# Nanobody design against a thiamine-binding protein domain

The target was a thiamine-binding protein domain-containing protein from the Bacteroidota/Chlorobiota group.

Target sequence: MDEKVISAEVSFIPIETNNYFEDVNEVLQIIKNAGIQYEINSFSTIVFGEKTKVFGLLRTIFDAMDVNSKFILVAKISNTCGCKIKN

Starting nanobody, numbered sequentially along the chain: EVQLAESGGGLVEPGGSLRLSCAASGRGFSIVRLGWGRQAPGKQRELVATIFGSGRTNYVDSVKGRFTISRDNAKNTVYLQMNSLKPEDTAVYYCNALWTDGNLGTYYSWGQGTQVTVSS

Predicted complex (target, then binder):
């Protein structure tokens, strides 16, 4: 039986703010602390994990940032990851 | 589940100061954000100050420059230093946590509240 690991490319795009860097950095900290595999690049982060955890992380990002910022959260979600799970 | 315990409320004259404390406890959680909300008589509860695990803080305009939120990560404790208190700050103050469980479910917890009364 195959393990169901999915992937999402996540982009957090602050809008109407002078706090762009701080907002992006806070989202990166949330992703880093989530306990699932991730790969960070200049414009987005790819996360890999069980479906429940990946969707949970997206909800956590939204709820954490929703009280103090305006943003667009973009996610490309695949039911495959094409990846090997690091141990 | 996150449990929150507040302390430090009381009666104070206008212009006075109070420091609120809130300790977070429990197992199997990761705290994303802590904060303080308040509910004045006849009004809805509002978050007035928040602090992320990173130390980044946010405030509503009505308390900026007067209230300072801080945290002690080792104790999972958040503080609200309230200076230059005004009668309109009279409210029940509630500690708040945004937290996640091991499946990354997203949850909010609120404490039982502590009364702050500012009157001459």
């Amino acid at each position: 039986m195959d393990e169901k690991v999915i992937s999402a490319e996540v982009s957090f795009i602050p809008i109407e703010t002078n706090n762009y860097f701080e907002d992006v950095n806070e989202v990166l900290q949330i992703i880093k602390n989530a306990g699932i595999q991730y790969e960070i690049n200049s414009f987005s982060t790819i996360v890999f994990g069980e479906k429940t955890k990946v969707f949970g992380l997206l909800r956590t990002i939204f709820d954490a940032m929703d009280v103090n910022s305006k943003f667009i959260l973009v996610a490309k979600i695949s039911n495959t990851c094409g990846c090997k799970i690091k141990n | 589940e996150v449990q929150l315990a507040e302390s430090g409320g009381g009666l104070v004259e206008p212009g006075g100061s109070l420091r609120l404390s809130c300790a977070a406890s429990g197992r199997g959680f990761s705290i994303v954000r802590l904060g303080w909300g308040r509910q004045a008589p006849g009004k809805q509860r509002e978050l007035v100050a928040t602090i992320f695990g990173s130390g980044r803080t946010n405030y509503v305009d009505s308390v900026k420059g007067r209230f300072t939120i801080s945290r002690d990560n080792a104790k999972n404790t958040v503080y609200l230093q309230m200076n230059s208190l005004k009668p309109e700050d009279t409210a029940v103050y509630y500690c708040n946590a945004l937290w996640t469980d091991g499946n990354l479910g997203t949850y909010y917890s609120w404490g039982q509240g502590t009364q702050v009364t500012v009157s001459s």

All structures and effects on binding are computed estimates, and none has been tested by experiment.

## The loops facing the target's T60 to N68

The first variant made four replacements in the binder: V to K at position 32, G to D at 102, T to K at 106 and Y to R at 108. V32 had packed against target I30 and T60, while T106 hydrogen-bonded to target T60 and lay against D63. G102 and Y108 only grazed target K53 and D63, respectively.

In simulations, this variant was predicted to bind far less favorably than the starting design and found no reliable pose. Burying lysines where small, uncharged residues had fitted was probably costly, though no single replacement could be blamed.

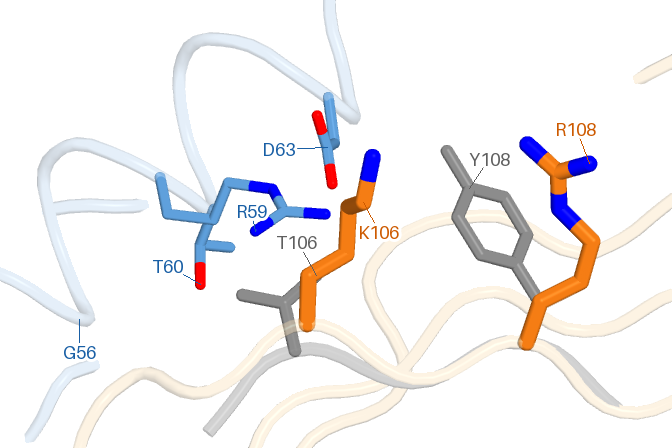
T to K at 106 and Y to R at 108, overlaid on the earlier pose near target T60 and D63, with old side chains gray, new ones orange and target residues blue. Dashes in these pictures mark polar contacts in a single prediction; the text follows the consensus of the predictions, so the two can differ.

Variant 2 combined R to K at position 33 with N to M at 103. R33 had hydrogen-bonded to the backbone of target D63 and A64 and rested on V67, while N103 brushed target T52 and K53.

The model expected diminished binding and could not place the nanobody with confidence. Lysine keeps the charge but lacks arginine's broad hydrogen-bonding group, which may have mattered, although the methionine was not tested separately.

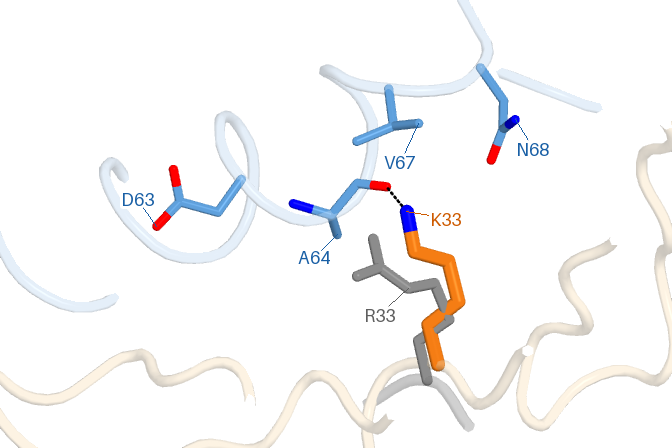
R to K at 33, near target D63, A64 and V67.

Variant 3 paired F to N at position 52 with L to V at 98. F52 had packed against target E26, A64 and M65, and L98 against target D63 and A64.

The pair was predicted to reduce affinity greatly, and no dependable pose emerged. Both replacements removed nonpolar bulk, probably leaving the surface around target A64 poorly covered.

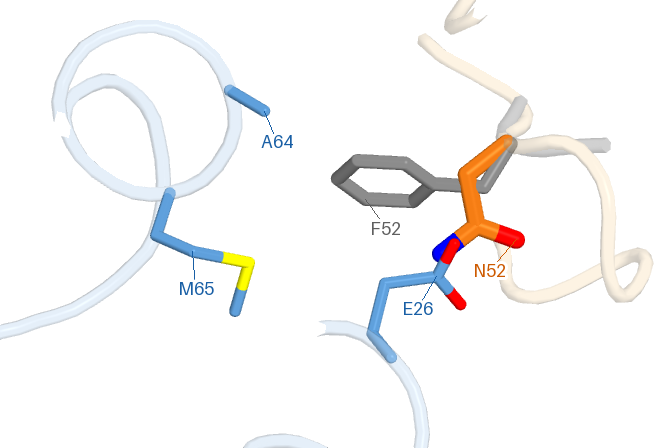
F to N at 52, overlaid on the earlier pose beside target E26, A64 and M65.

Variant 4 carried T to V at position 50 and T to S at 106. The two threonines had hydrogen-bonded to target N68 and T60, respectively.

The modelled interface was less stable. V50 lost its hydrogen bond and leaned on target V67, while S106 still bonded to target T60 and added a backbone bond with R59. Binder Y59 and Y108 gained hydrogen bonds, but binder R33, N58 and T100 lost packing, and the new bonds apparently did not make up for the losses.

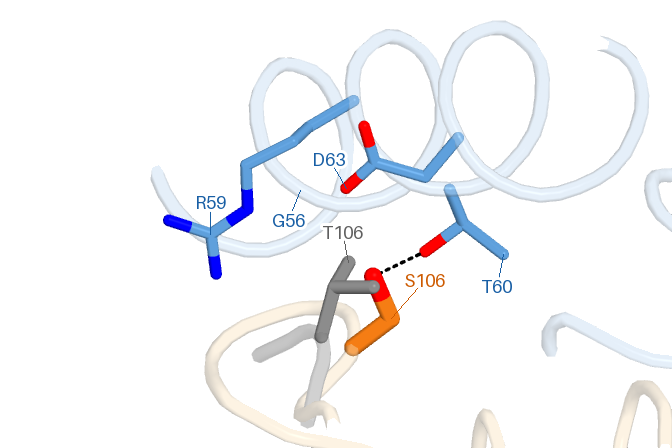
T to S at 106, near target R59, T60 and D63.

## CDR3 and the neighboring CDR2

Variant 5 introduced L to F at position 104 and Y to L at 108. L104 had nestled against target A34, K53 and G56, whereas Y108 hardly reached target D63.

The computed interface became weaker, with no clear pose. A rigid ring may have fitted poorly in the leucine's place, but the replacement at 108 could also have contributed.

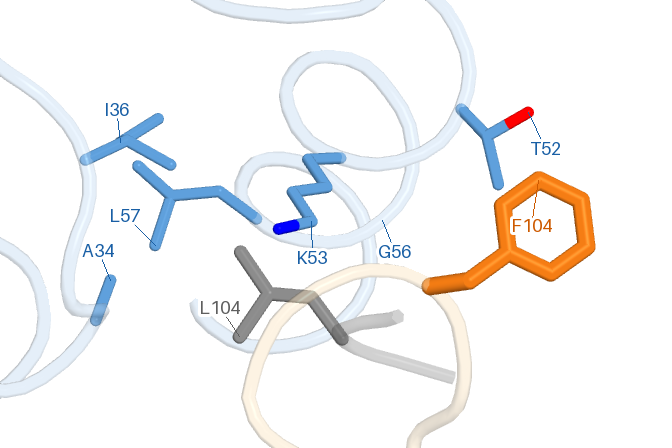
L to F at 104, overlaid on the earlier pose near target A34, K53 and G56.

Variant 6 brought F to W at position 52, S to R at 54, L to F at 98 and T to I at 106. F52 and L98 had covered target A64, while S54 and T106 hydrogen-bonded to target E26 and T60, respectively.

Predicted binding was much less favorable than for the starting design, still the current lead, and the pose was uncertain. Every side chain had grown, so crowding was a likely cause.

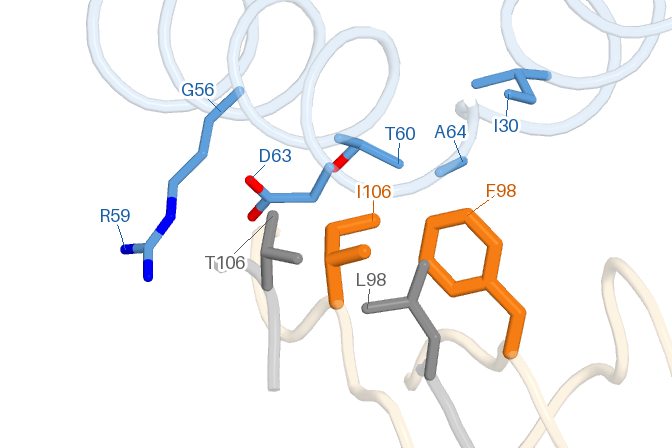
T to I at 106 and L to F at 98, near target T60, D63 and A64.

Variant 7 had one replacement, G to D at position 102, where the glycine had only skimmed target K53.

The model expected improved binding, and this variant became the current lead. D102 made the same faint contact, so contacts did not explain the gain. Replacing a flexible glycine may have steadied the loop.

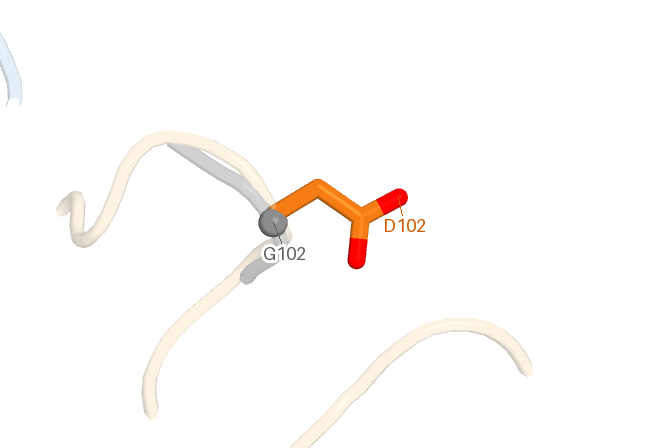
G to D at 102, with no target residue close enough to be drawn.

Variant 8 added L to W at position 104 and T to S at 106. In the current lead, L104 touched target A34, I36, K53 and G56, and T106 hydrogen-bonded to target T60 while packing from R59 to D63.

Predicted affinity fell. W104 reached target L57 but gave up I36 and K53. S106 hydrogen-bonded to target D63 instead of T60 and lost the threonine's packing, while binder Y108 gained a bond to the backbone of target D63. Poorer fit at either replaced position could have been responsible.

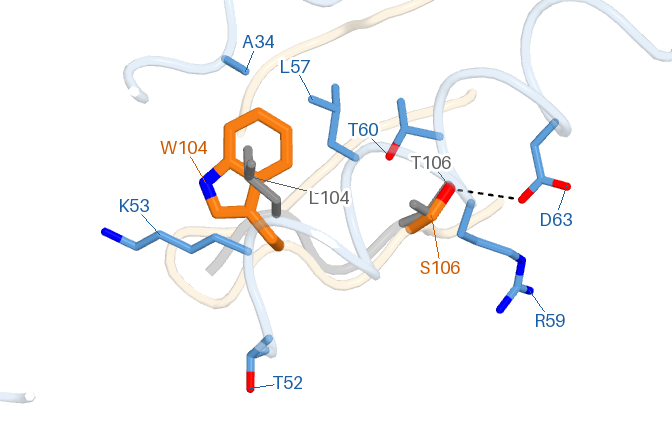
L to W at 104 and T to S at 106, near target A34, L57, T60 and D63.

Variant 9 comprised G to S at position 53, G to Y at 105, Y to F at 107 and Y to D at 108. Only Y108 had made steady contact, packing against and hydrogen-bonding to target D63.

The interface was plausibly more stable in the model, and all four replacements joined D102 in the current lead. Y105 packed against target T52 and S53 grazed target N33. F107 and D108 made no lasting contact, and binder T106 lost touch with target R59. The new packing or the removal of two glycines may have helped, but their effects could not be separated.

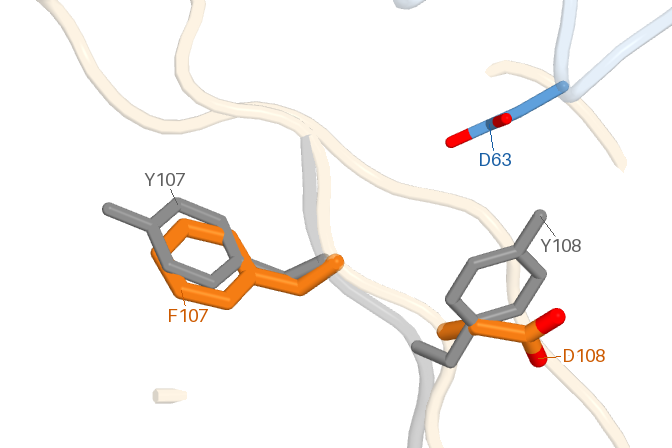
Y to D at 108 and Y to F at 107, near target D63.

## Contacts around the target's N68, T60 and D23

Variant 10 made the replacement N to H at position 58, where asparagine had rested against target N68.

The computed interface was neither clearly stronger nor weaker, so N58 was retained. Histidine made the same contact, suggesting that either polar side chain could serve.

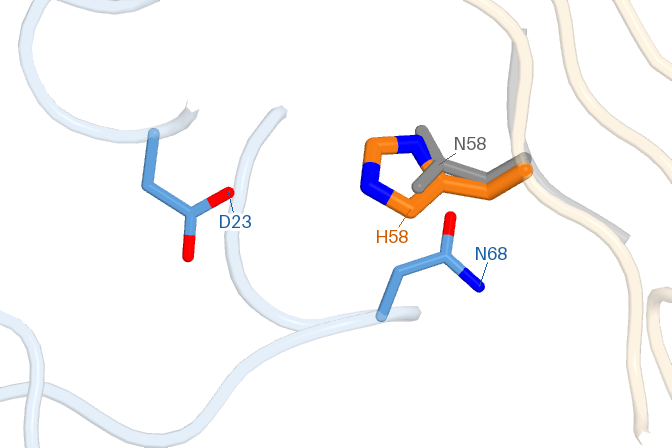
N to H at 58, near target D23 and N68.

Variant 11 combined Y to N at position 105 with T to V at 106. Y105 had lain against target T52, and T106 had hydrogen-bonded to both the side chain and backbone of target T60 while touching D63.

This variant was predicted to bind more favorably and became the current lead. N105 scarcely reached target T52, and V106 packed against target R59 and T60 without hydrogen bonds. Valine has nearly threonine's shape and avoids burying a hydroxyl group, a possible advantage, although neither replacement was tested alone.

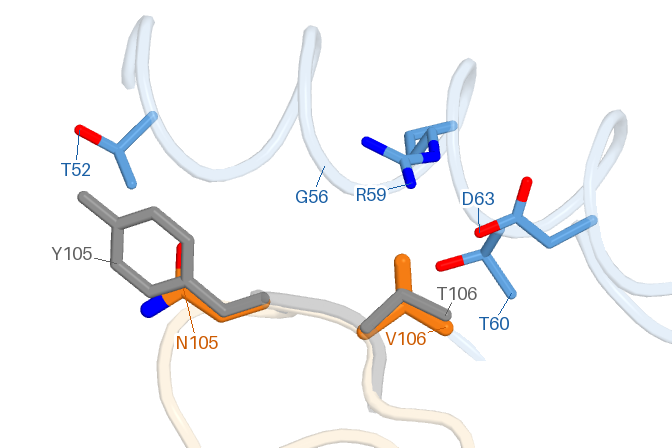
T to V at 106 and Y to N at 105, near target T52, R59 and T60.

Variant 12 carried R to S at position 33, R to H at 56, L to V at 104 and V to L at 106. R33 had bonded to the backbone of target D63 and A64. R56 had formed a salt bridge with target D23 and a hydrogen bond to the backbone of E22. L104 and V106 had packed around target G56 and T60, respectively.

The model expected greatly diminished binding and moved the nanobody to a different pose. S33 bonded to target Q37, H56 met target E39, V104 met target T80, and L106 settled among target V5, I6, F48, T80 and C81. Losing both arginines may have released the original site.

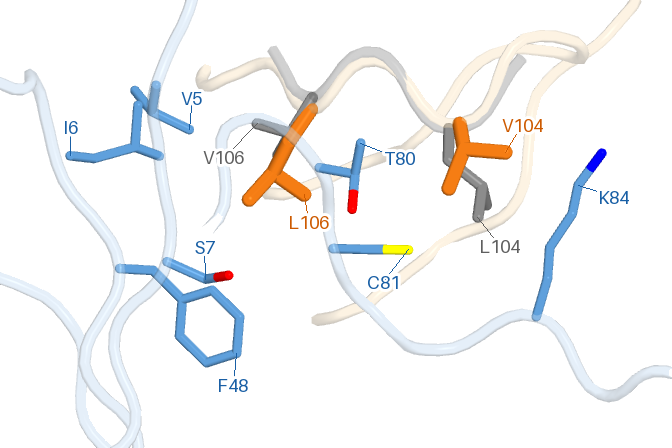
V to L at 106 and L to V at 104, with the old binder overlaid on the new pose near target V5, I6, F48 and T80.

Variant 13 made only L to T at position 104, replacing the leucine that lay against target A34, K53 and G56.

This was predicted to reduce affinity. T104 kept target K53 and G56 and added L57, but lost A34. The shorter, branched side chain probably could not span the site.

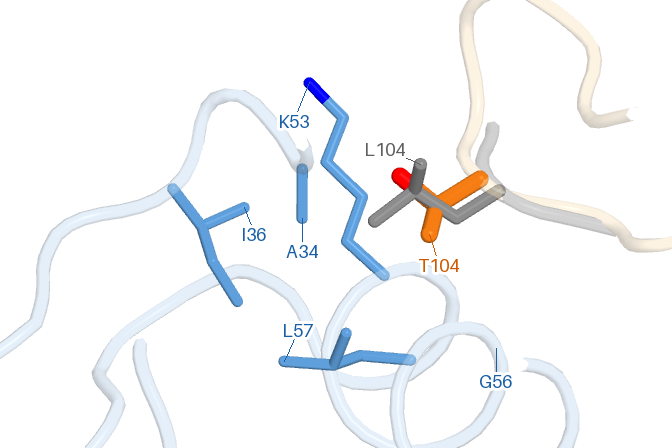
L to T at 104, near target A34, K53, G56 and L57.

Variant 14 introduced R to P at position 56, N to W at 58, T to S at 100 and N to S at 105. R56 had engaged target E22 and D23, and N58 target N68. T100 and N105 had lightly touched target T60 and T52, respectively.

The modelled interface was far less stable. P56 only brushed target E22 and E26, and neither serine held a contact. W58 packed against target V67 and N68, but binder T50 lost its bond to N68. The missing salt bridge was a plausible contributor among several.

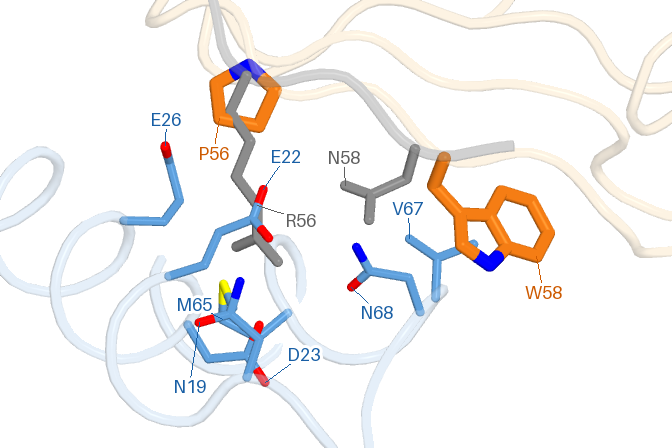
R to P at 56 and N to W at 58, near target E22, D23, V67 and N68.

## The CDR2 turn and the CDR3 tip

Variant 15 made the replacement S to P at position 54, where serine had hydrogen-bonded to target E26.

The computed interface became weaker. P54 made no steady contact, probably because proline has no hydrogen-bond donor, and it may also have strained the turn.

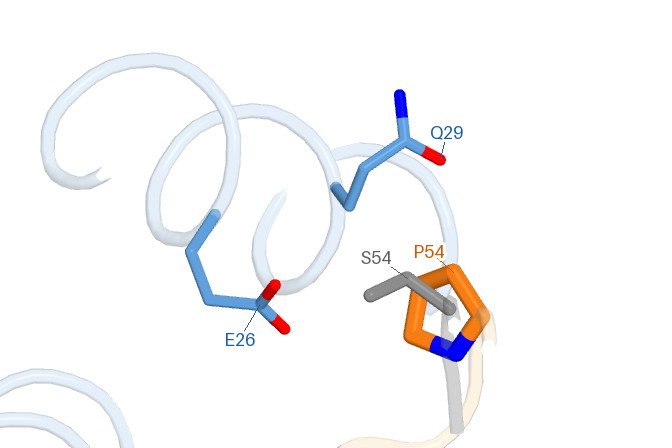
S to P at 54, near target E26 and Q29.

Variant 16 tested D to I at position 102, where aspartate had only marginal contact with target K53.

Predicted binding was about as favorable as for the current lead, which kept D102. Isoleucine touched target K53 just as lightly. The earlier gain at this position therefore probably owed more to losing glycine than to adding negative charge.

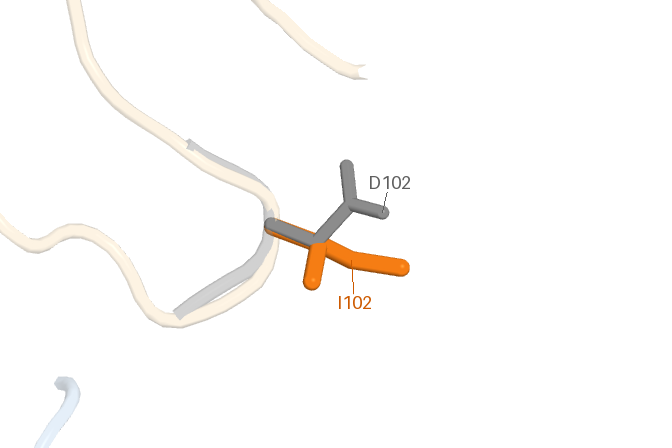
D to I at 102, with no target residue near enough to be shown.

Variant 17 revisited the serine bonded to target E26, with S to N at position 54.

The model expected diminished binding, even though N54 still hydrogen-bonded to target E26. The contacts alone did not account for this. Serine's small size or bonding geometry may have suited the turn better.

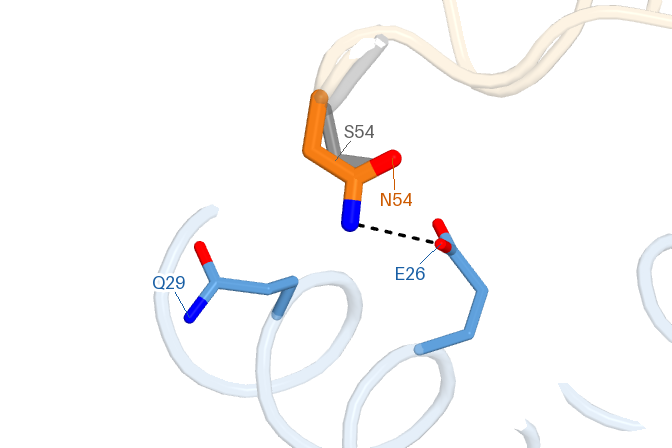
S to N at 54, beside target E26 and Q29.

Variant 18 made the replacement L to N at position 104, where leucine had packed against target A34, K53 and G56.

This was predicted to roughly preserve affinity, and L104 was retained. N104 packed against target K53 and G56 and hydrogen-bonded to the backbone of A34 and K53. Asparagine branches at the same point as leucine and, unlike threonine, still reached target A34, so shape and reach seemed to matter more than hydrophobicity.

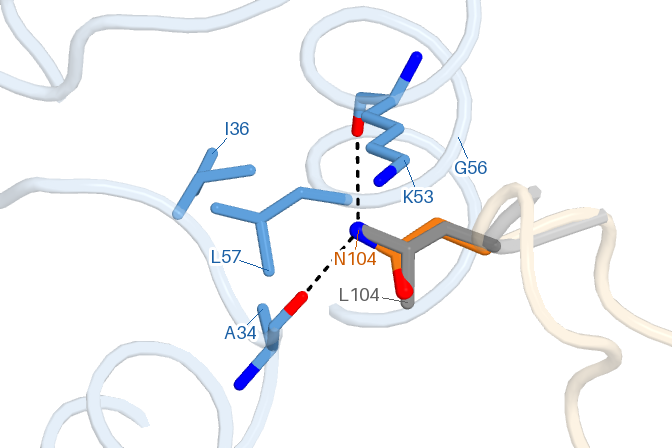
L to N at 104, near target A34, K53 and G56.

## The interface as a whole

Variant 11 was the best design overall, with a confidently modelled interface and far better predicted binding than the start. It carried S53, D102, N105, V106, F107 and D108.

Final sequence: EVQLAESGGGLVEPGGSLRLSCAASGRGFSIVRLGWGRQAPGKQRELVATIFSSGRTNYVDSVKGRFTISRDNAKNTVYLQMNSLKPEDTAVYYCNALWTDDNLNVFDSWGQGTQVTVSS

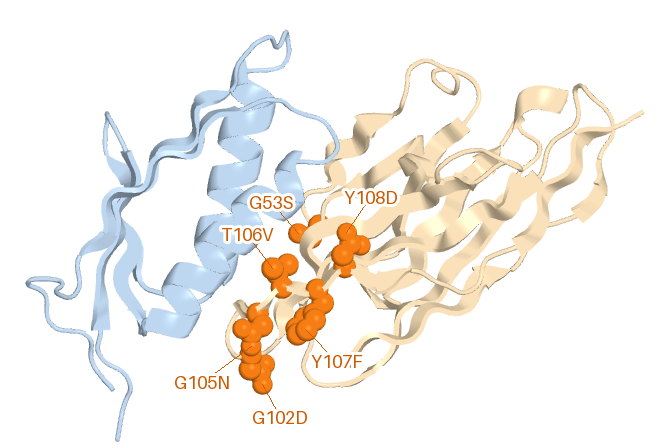
The final complex, with the target pale blue, the binder pale orange and side chains that differ from the start as orange spheres.

The predictions favored keeping a nonpolar core on the target's helices: binder V32 against target I30 and T60, F52 and L98 around target A64, and L47 against target V67. Around it, they favored binder R33 for the backbone of target D63 and A64, R56 for target E22 and D23, T50 for target N68, and a small hydrogen-bond donor, S54, for target E26. Of these, only position 54 was varied alone, so the other preferences were less certain.

In the binder's CDR3, the predictions favored leucine or asparagine at 104 to span target A34, K53 and G56, and valine at 106 against target R59 and T60, tested together with N105. Position 102 did better without glycine and accepted aspartate or isoleucine, while position 58 in CDR2 accepted asparagine or histidine.

The predictions argued against proline or asparagine at binder position 54 and threonine at 104. With the caution due to combined replacements, they also disfavored removing either interface arginine, shrinking, enlarging or charging the core, and placing an aromatic ring at 104.